The target is a polysaccharide deacetylase family protein from Bacillaceae.

Target sequence: MKNYLLAAVLITFTLSSFASGTALSAASQTPSEASSSAKKPKQEAPSSLKRAKYEKTGHVFWDIPVKEKLVAFTFDDGPDPTFTPQILDALKKYDAKATFFVIGEEAERYPEIVKRQAAEGHEIGNHTYRHRFRDGYSPAMLKKELDKNAEVIKGLTGIKPSIFRPVAGYYDKEIVDTAIEGGYNVILWSWHQETRDWSRPGVAKITRNVISDTRPGDVIIFHDAGGDRSQTVKAVENILEILYKNGYQCTTVSDLLYRSNSMLPEPLQ

Starting minibinder sequence: MKKYTEEEIRAMTPEERKAAFDQLMKDFEEFFKKNPHAATSPDADKIKSENGLSAMDFEGQIELFQMVFDEER

The two are predicted to dock like this:
């Protein structure tokens, strides 16, 4: 009886598999070093020159490496009246902190959820006011979108957001420059932590995508709105249980940034 | 709009990939003209049924192209 349960657990996800082997395999296969020039050993630097160029600004982030077993859960498109409260309940059970990239129009519709997010110690990031794609992406229109949403969030919480995630993860020089001028860090996500939860691939798939290659400083993207997110809620519950059993904790993006020394002058790194 | 798999996007030449992405962006802009609240609508399934695609279908395609662009330059 017990032996069968232990064998099933071991076969599924052993701690040593996550901690040691997966990261090395990912490095040999990942976008950082594999491709047209390299069978990828990814000439990560040249092929990812766009990413590397933006990372060098000190204001655009995909991963936020830290020494501690910490990750950032991030949630786009909320608040949602059904699913955001269920996410908050799951986080509270573990005293976990997360980051919500909030749409300004939805914050106005559900202000008490945004107030709860702040009161429970979560970070609130800017996901534009209307979540419009390209329809307002001149620098002036993006600034207006960011400023309006920041006003809404500050009015509800007393805190101006300091982080921004662009709609659809789309960025170019004008988007990045506008965000930096507005006082934002631009936050994307760890590519090996792409859940695709919005496609509803199944709770087990979402869970496995996260836990199979968790690394300190991962920025994990989920969605708490934009349709049926019941799979996301259940996957988050499962992931929290597994990560906390393995000595991980969840914190905000800005806390990861602080701990990584990304906000400190170069000589201190 | 044609939906591409990650493998199909990676198999494109740089010129084909750019052309496909430019068309995707035009299609998404036209989609939002017709569906200005699609990204936040609780009726995402209805919008997909009426249009063949949801806002998240477009966003997912953009994410796939963006990932490949960032890898290849």
């Amino acid at each position: 009886m017990k032996n069968y349960l232990l064998a099933a657990v071991l076969i599924t996800f052993t701690l040593s598999s996550f901690a040691s082997g997966t990261a090395l395999s990912a490095a040999s296969q990942t976008p950082s070093e594999a491709s047209s020039s390299a069978k990828k050993p990814k000439q990560e630097a040249p092929s990812s020159l766009k990413r590397a160029k933006y990372e060098k600004t000190g204001h655009v982030f995909w991963d936020i490496p830290v020494k501690e077993k910490l990750v950032a859960f991030t949630f786009d498109d909320g608040p949602d009246p059904t699913f955001t409260p269920q996410i908050l309940d799951a986080l509270k059970k573990y005293d976990a902190k997360a980051t919500f990239f909030v749409i300004g129009e939805e914050a106005e519709r559900y202000p008490e959820i945004v107030k709860r997010q702040a009161a429970e110690g979560h970070e609130i990031g800017n996901h534009t006011y209307r979540h419009r794609f390209r329809d307002g992406y001149s620098p002036a229109m993006l600034k207006k979108e960011l400023d309006k949403n920041a006003e809404v969030i500050k009015g509800l919480t007393g805190i101006k957001p300091s982080i921004f995630r662009p709609v659809a993860g789309y960025y170019d020089k004008e988007i990045v420059d506008t965000a930096i001028e507005g006082g934002y860090n631009v936050i994307l996500w760890s590519w090996h932590q792409e859940t695709r939860d919005w496609s509803r691939p199944g709770v087990a798939k979402i869970t496995r995508n996260v836990i199979s290659d968790t690394r300190p400083g991962d920025v994990i993207i989920f969605h708490d709105a934009g349709g049926d997110r019941s799979q996301t809620v259940k996957a988050v519950e499962n992931i929290l249980e597994i990560l906390y059993k393995n000595g991980y904790q969840c914190t905000t993006v800005s806390d990861l940034l602080y701990r990584s020394n990304s906000m400190l002058p170069e000589p201190l790194q | 709009m044609k939906k591409y798999t990650e493998e199909e996007i990676r198999a494109m030449t740089p010129e084909e990939r750019k052309a496909a992405f430019d068309q995707l962006m035009k299609d998404f802009e036209e989609f939002f003209k017709k569906n200005p609240h699609a990204a936040t609508s609780p009726d995402a399934d209805k919008i997909k049924s009426e249009n063949g695609l949801s806002a998240m279908d477009f966003e997912g395609q953009i994410e796939l192209f963006q990932m490949v662009f960032d890898e290849e330059r």

Every structure and binding outcome described here is a computational prediction, not a measurement.

## Mutant 1: I62→Y

I62, in the binder's fourth helix, rests against target residues F133 and A168. With tyrosine in its place, predicted affinity is lower, and the starting design remains the incumbent. The mutant cannot be placed reliably on the target, so its contacts are unknown. A rigid ring tipped with a hydroxyl may be too bulky or too polar for this nonpolar site.

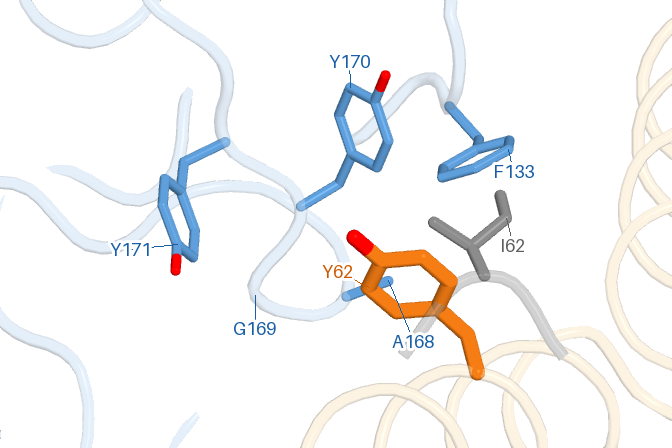
I62→Y is shown with the old side chain in gray, the new one in orange, and target residues, including F133, A168 and Y170, in blue. The close-ups each come from a single predicted structure, whose polar contacts are dashed; only those that persist from model to model count as bonds in the text.

## Mutant 2: D70→Y

Farther along helix 4, D70 hydrogen-bonds to the target's Y171 and touches its W191. Tyrosine leaves predicted binding about the same and is not kept. The binder settles differently, with the new ring against target R51 and W191, where added packing may offset the lost hydrogen bond.

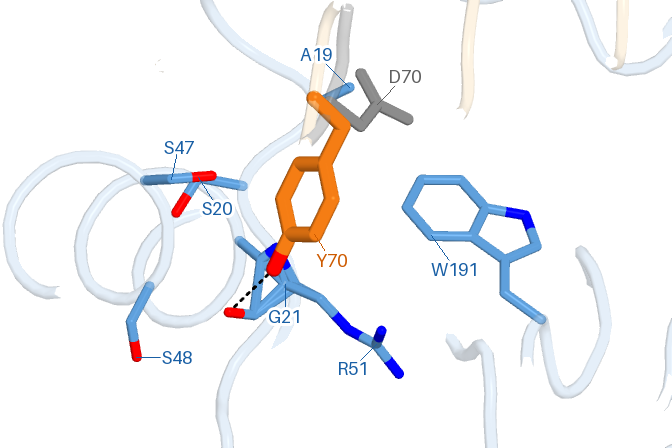
D70→Y appears near target R51 and W191, with the old binder superimposed on the new pose.

## Mutant 3: I62→M

Methionine replaces the binder isoleucine that touches target F133 and A168. The mutant ranks level with the incumbent, which stays. M62 keeps both partners, while a change in pose brings binder M56 to target G226 and draws binder M25 away from target Y170. Unlike tyrosine, a flexible nonpolar chain can probably adapt to the space that isoleucine fills.

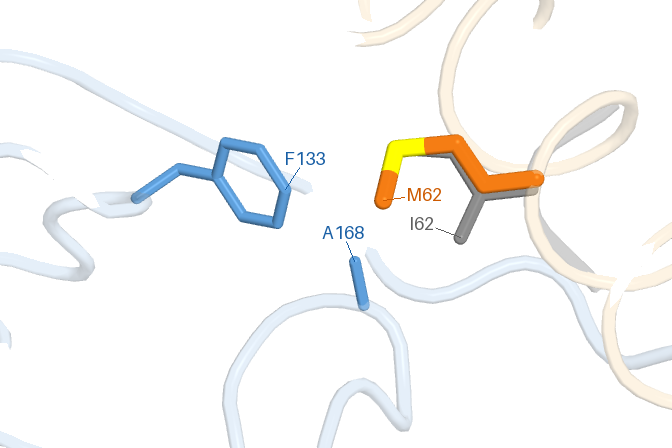
I62→M is drawn with target F133 and A168, the old binder overlaid on the new pose.

## Mutant 4: E59→L

E59 of binder helix 4 touches target A168 and lies near another negative charge, target D77. Predicted affinity is essentially unchanged with leucine, so glutamate stays. In the adjusted pose, L59 meets target H131, and binder A39 loses its contact with that histidine. Any relief of charge repulsion may be cancelled by the rearrangement.

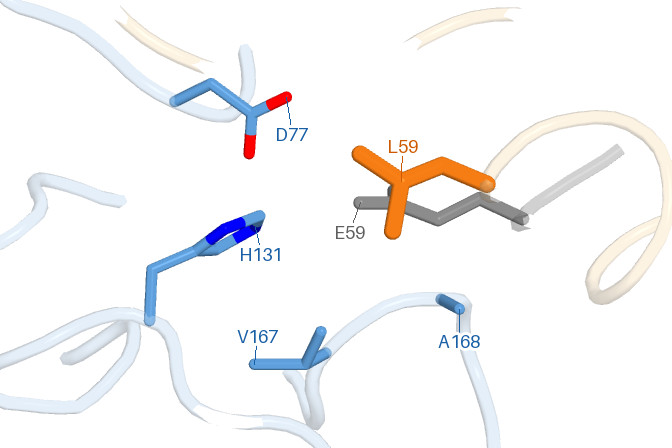
E59→L is shown among target D77, H131, V167 and A168.

## Mutant 5: F32→Q/R73→D

F32, in binder helix 2, only grazes target H131 and F133, while the binder's last residue, R73, leans on target K50. Together the mutations are predicted to stabilize the complex greatly, and this mutant becomes the incumbent.

Q32 lies against target R132 and F133 and hydrogen-bonds to the F133 backbone. D73 hydrogen-bonds to target S48 and the backbone of target L49, and binder D70 gains a hydrogen bond to target W191. Glutamine can pair with backbone groups that a phenyl ring cannot satisfy, and aspartate may suit the positive surroundings of target K50 and R51 better than arginine. This comparison cannot divide the credit between them.

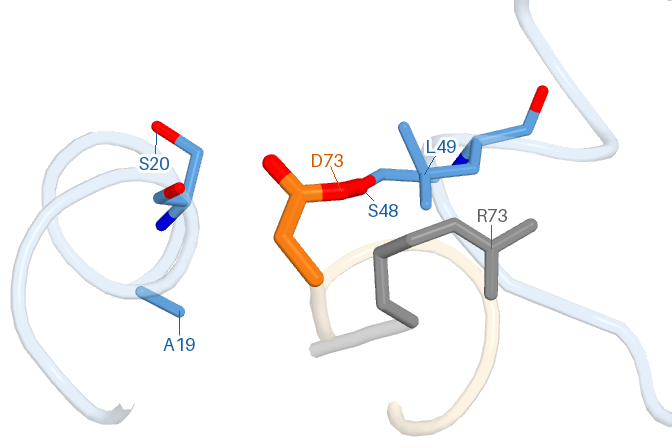
R73→D appears beside target S48 and L49, with the old binder superimposed on the new pose.

## Mutant 6: E72→Y

E72, in the binder's terminal loop, makes only glancing contact with target S47. The tyrosine mutant is predicted to bind worse and is dropped. Y72 reaches target E44, but the binder moves, breaking the hydrogen bonds from its Q66 to the target G169 backbone and from its D70 to target W191. The new packing apparently fails to repay those losses along helix 4.

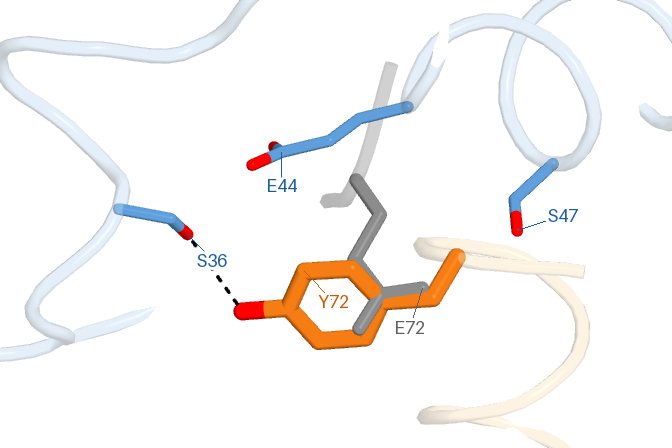
E72→Y is shown with target S36, E44 and S47.

## Mutant 7: S41→A/D45→E

Binder S41, in a loop, brushes target E106 and R109, and D45 of helix 3 just reaches target G227 and D228. Predicted binding is weaker with this pair, and neither mutation is kept.

The longer E45 rests on G227 and D228 and hydrogen-bonds to the D228 backbone, while A41 makes only faint contacts. As in the preceding mutant, the pose changes and binder Q66 and D70 lose their hydrogen bonds to target G169 and W191. A local gain may again be outweighed by a distant loss, though either mutation could be responsible.

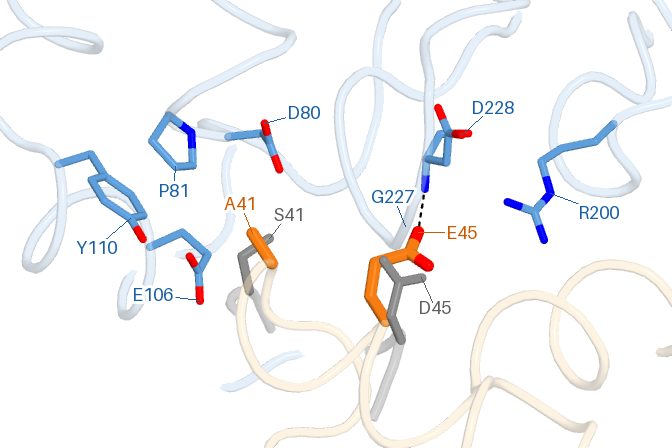
S41→A/D45→E is drawn with target residues including E106, R200, G227 and D228.

## Mutant 8: Q32→I

Binder Q32 lies against target R132 and F133 and hydrogen-bonds to the latter's backbone. Isoleucine is predicted to destabilize the complex, so glutamine stays. In an altered pose, I32 scarcely reaches R132, and its hydrocarbon side chain cannot form the hydrogen bond. This single mutation suggests that a polar link to the target backbone matters here, though it leaves the contribution of binder D73 unresolved.

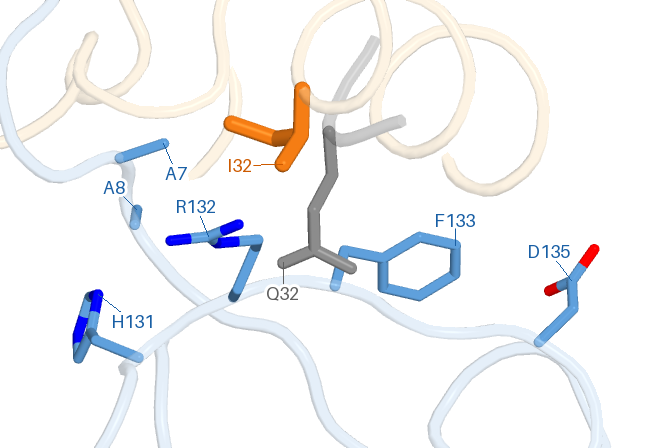
Q32→I appears near target H131, R132, F133 and D135.

## Mutant 9: E63→F

E63, in binder helix 4, touches target W189 and sits close to the like charge of target E194. With phenylalanine, predicted affinity is higher, and the mutant takes over as the incumbent.

The ring nestles among target A168, W189, E194, W198, I221 and H223. Elsewhere, binder Q32 and D45 gain hydrogen bonds to the backbones of target H131 and D228, respectively. The likely benefit is that a nonpolar group replaces a carboxylate in a largely hydrophobic pocket that already has an acid beside it.

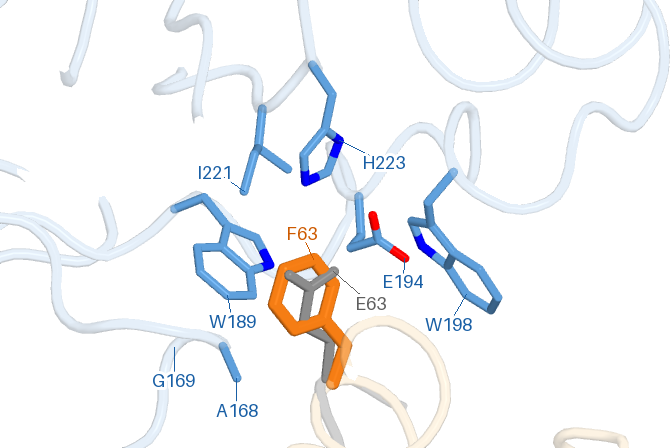
E63→F is shown among target A168, W189, E194, W198, I221 and H223.

## Mutant 10: F63→V

Valine replaces the binder ring that spans the target pocket from A168 and W189 to W198 and H223. Predicted binding is about as strong as before, and F63 is retained. The binder repositions, with V63 touching only target W189 and E194. Since a much smaller side chain serves as well, the advantage over glutamate may owe more to removing the charge than to filling the pocket.

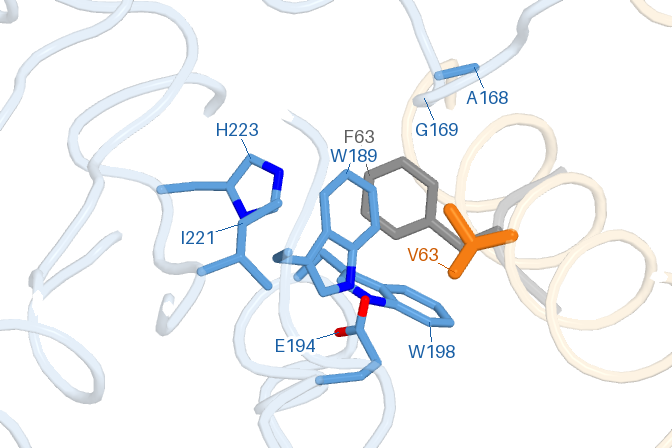
V63 from the F63→V mutation is drawn with the old ring and target residues including W189, E194 and W198.

## Mutant 11: F63→L

The same binder phenylalanine, in the pocket around target W189, now becomes leucine. This mutant ranks alongside the incumbent and does not displace it. L63 touches target A168 and W189 and gives up the ring's other contacts. The similar showing of phenylalanine, valine and leucine suggests that nonpolar character is enough, with no need for an aromatic ring.

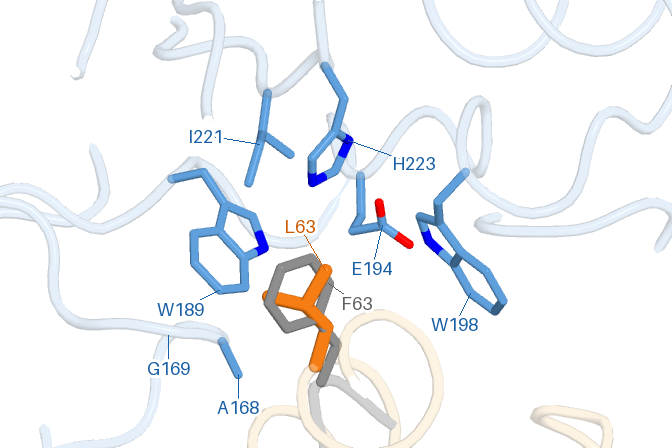
F63→L appears with target residues including A168, W189 and H223.

## Mutant 12: R10→S/E59→N

R10, in binder helix 1, has no lasting contact with the target. The incumbent's E59 touches target A168 and hydrogen-bonds to target H131, while remaining near target D77. Predicted affinity is far lower for the double mutant, which is set aside.

S10 also lacks a steady partner, and N59 keeps A168 but loses H131 as the pose changes. That hydrogen bond is unlikely to be the whole explanation, because leucine is tolerated at position 59 in the starting design. Asparagine may offer neither glutamate's reach nor leucine's nonpolar surface, or losing R10 may disturb the binder's own fold. The two effects cannot be separated.

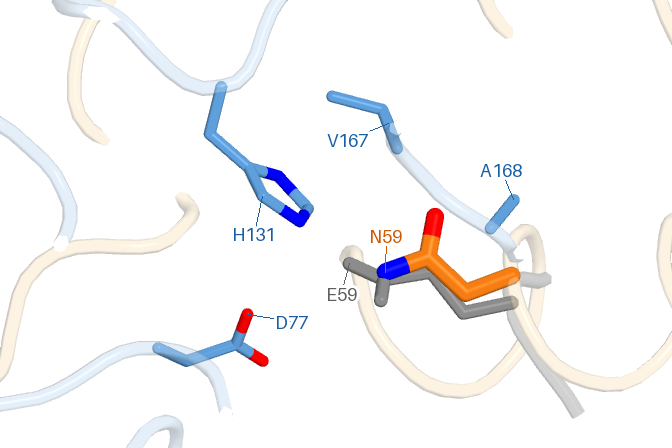
E59→N is shown beside target D77, H131, V167 and A168.

## Mutant 13: Q32→Y/K33→W

Binder Q32 now hydrogen-bonds to the backbones of target H131 and F133, whereas its neighbor K33 has no consistent target partner. The pair makes no appreciable difference to predicted binding and is not carried forward.

In a changed pose, Y32 hydrogen-bonds to both the backbone and side chain of H131 and lies against F133, while W33 finds no steady contact. Tyrosine's hydroxyl plausibly stands in for glutamine's amide, supplying a polar group that phenylalanine and isoleucine lack.

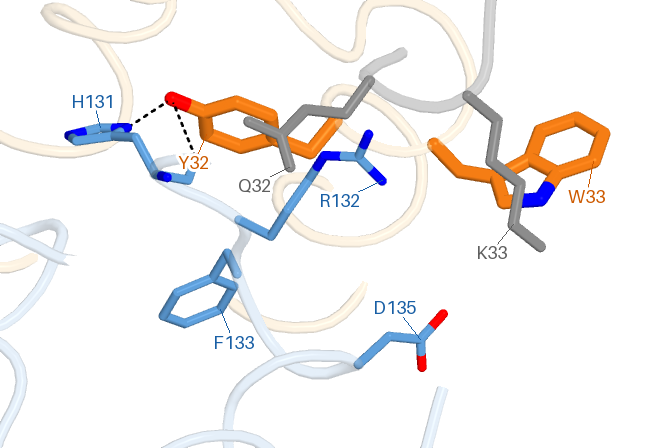
Q32→Y/K33→W is drawn with target H131, R132, F133 and D135.

## Mutant 14: K33→V

K33 of binder helix 2, which does not regularly touch the target, is mutated alone. Predicted affinity holds steady, and the incumbent stays. V33 only skims target D135, and the repositioned binder trades some contacts elsewhere for others. Position 33 seems too peripheral to have much influence.

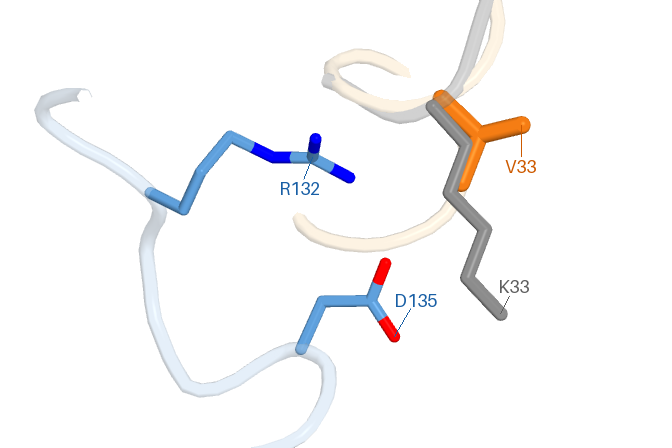
K33→V appears near target R132 and D135, the old binder overlaid on the new pose.

## Mutant 15: I62→K

Lysine takes the place of binder I62, which sits against target F133 and A168. The mutant is predicted to bind far worse and is discarded. No dependable arrangement of the complex emerges, so new contacts cannot be assigned. Because the similarly flexible methionine is tolerated in the starting design, the probable cost is burying a charge against a nonpolar surface.

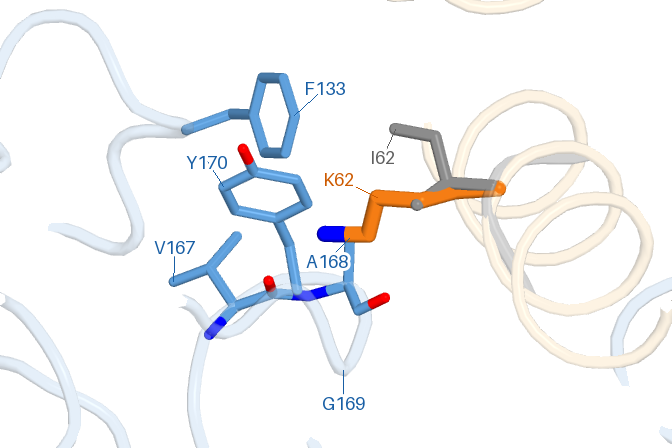
I62→K is shown with target F133, A168 and Y170, the mutant superimposed on the earlier design's pose.

## Mutant 16: E29→V

E29, in binder helix 2, touches target F133 and D135. It forms a salt bridge with target R134 but also lies close to the negative charge of D135. Predicted binding is stronger with valine, making this mutant the incumbent.

V29 lies against F133, R134 and D135. As the binder resettles, its A39 meets target H131, its I62 meets target Y170, and its S41 forms a backbone-to-backbone hydrogen bond with target G227, although its D45 releases target D228. Repulsion from D135 may have undercut the salt bridge, so that compact, uncharged packing serves better. The new pose may also contribute.

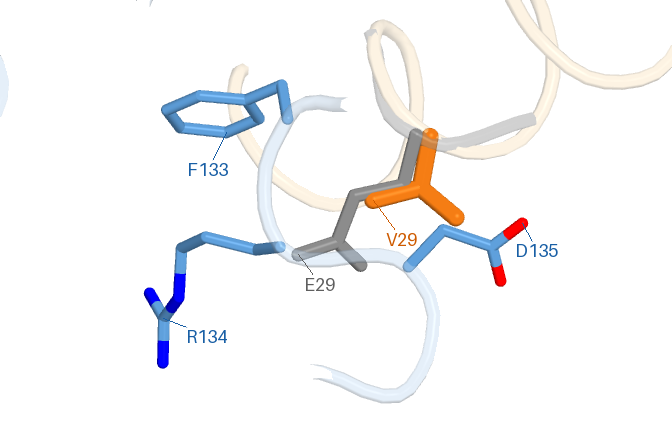
E29→V is drawn with target F133, R134 and D135, the old binder overlaid on the new pose.

## Mutant 17: M67→K

M67 of binder helix 4 leans on target W191. Lysine leaves the predicted stability of the complex much the same, and methionine is kept. K67 still touches W191, although binder F69 and E72 lose their contacts with target L49 and K50. Lysine's hydrocarbon stem can probably cover the tryptophan while its charged tip stays in water, an option it may lack at position 62.

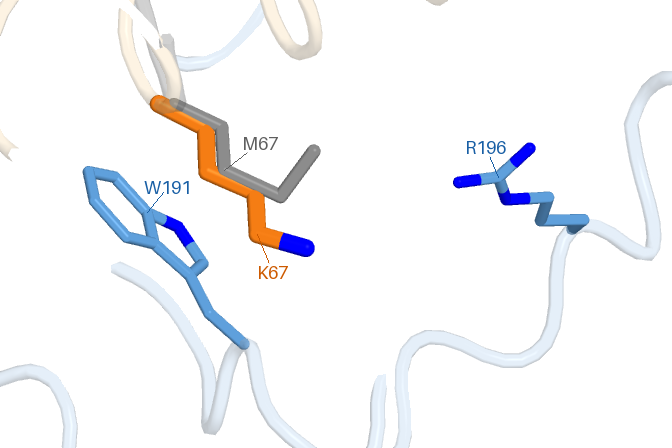
M67→K appears beside target W191 and R196.

## What the predictions favor

The best design overall is mutant 16, which carries E29→V/F32→Q/E63→F/R73→D. Its predicted affinity is far higher than that of the starting design, and its interface is modelled with confidence.

Final sequence: MKKYTEEEIRAMTPEERKAAFDQLMKDFVEFQKKNPHAATSPDADKIKSENGLSAMDFEGQIFLFQMVFDEED

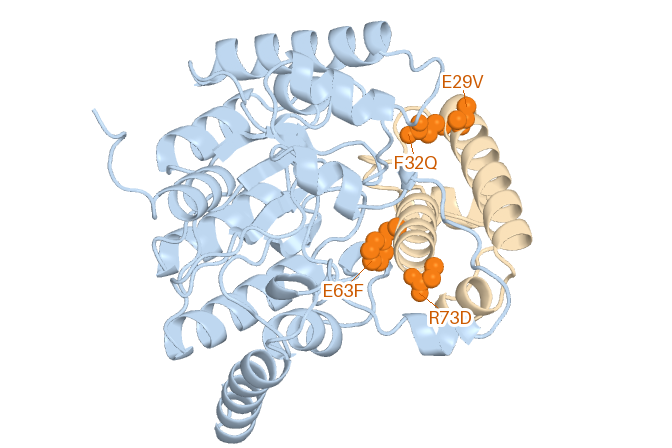
The whole final complex is shown with the target in pale blue, the binder in pale orange, and side chains that differ from the start as orange spheres.

The predictions favor an interface carried by binder helices 2 and 4. On helix 2, F21, M25 and F28 cover the target's F133 and Y170. Position 29 does better with compact, nonpolar valine than with glutamate, and position 32 favors a side chain that can hydrogen-bond to the target backbone around H131 and F133, such as glutamine or tyrosine.

On helix 4, position 62 calls for an aliphatic chain, isoleucine or methionine, against target F133 and A168. Position 63 favors a nonpolar residue beside target W189 and E194, with latitude in size. Binder M56 rests on target W198 and H223, Q66 hydrogen-bonds to the target backbone at G169 and Y171, and D70 engages target K50, R51 and W191. Positions 33, 67 and 70 tolerate the replacements tried, as does 59 with leucine, while aspartate at 73 is supported only in combination with Q32.

The predictions argue against lysine or tyrosine at binder position 62, isoleucine at 32, and glutamate at 29 or 63, where it faces a target acid. They also disfavor R10→S/E59→N, and mutations such as E72→Y or S41→A/D45→E, whose added contacts come with lost hydrogen bonds along helix 4.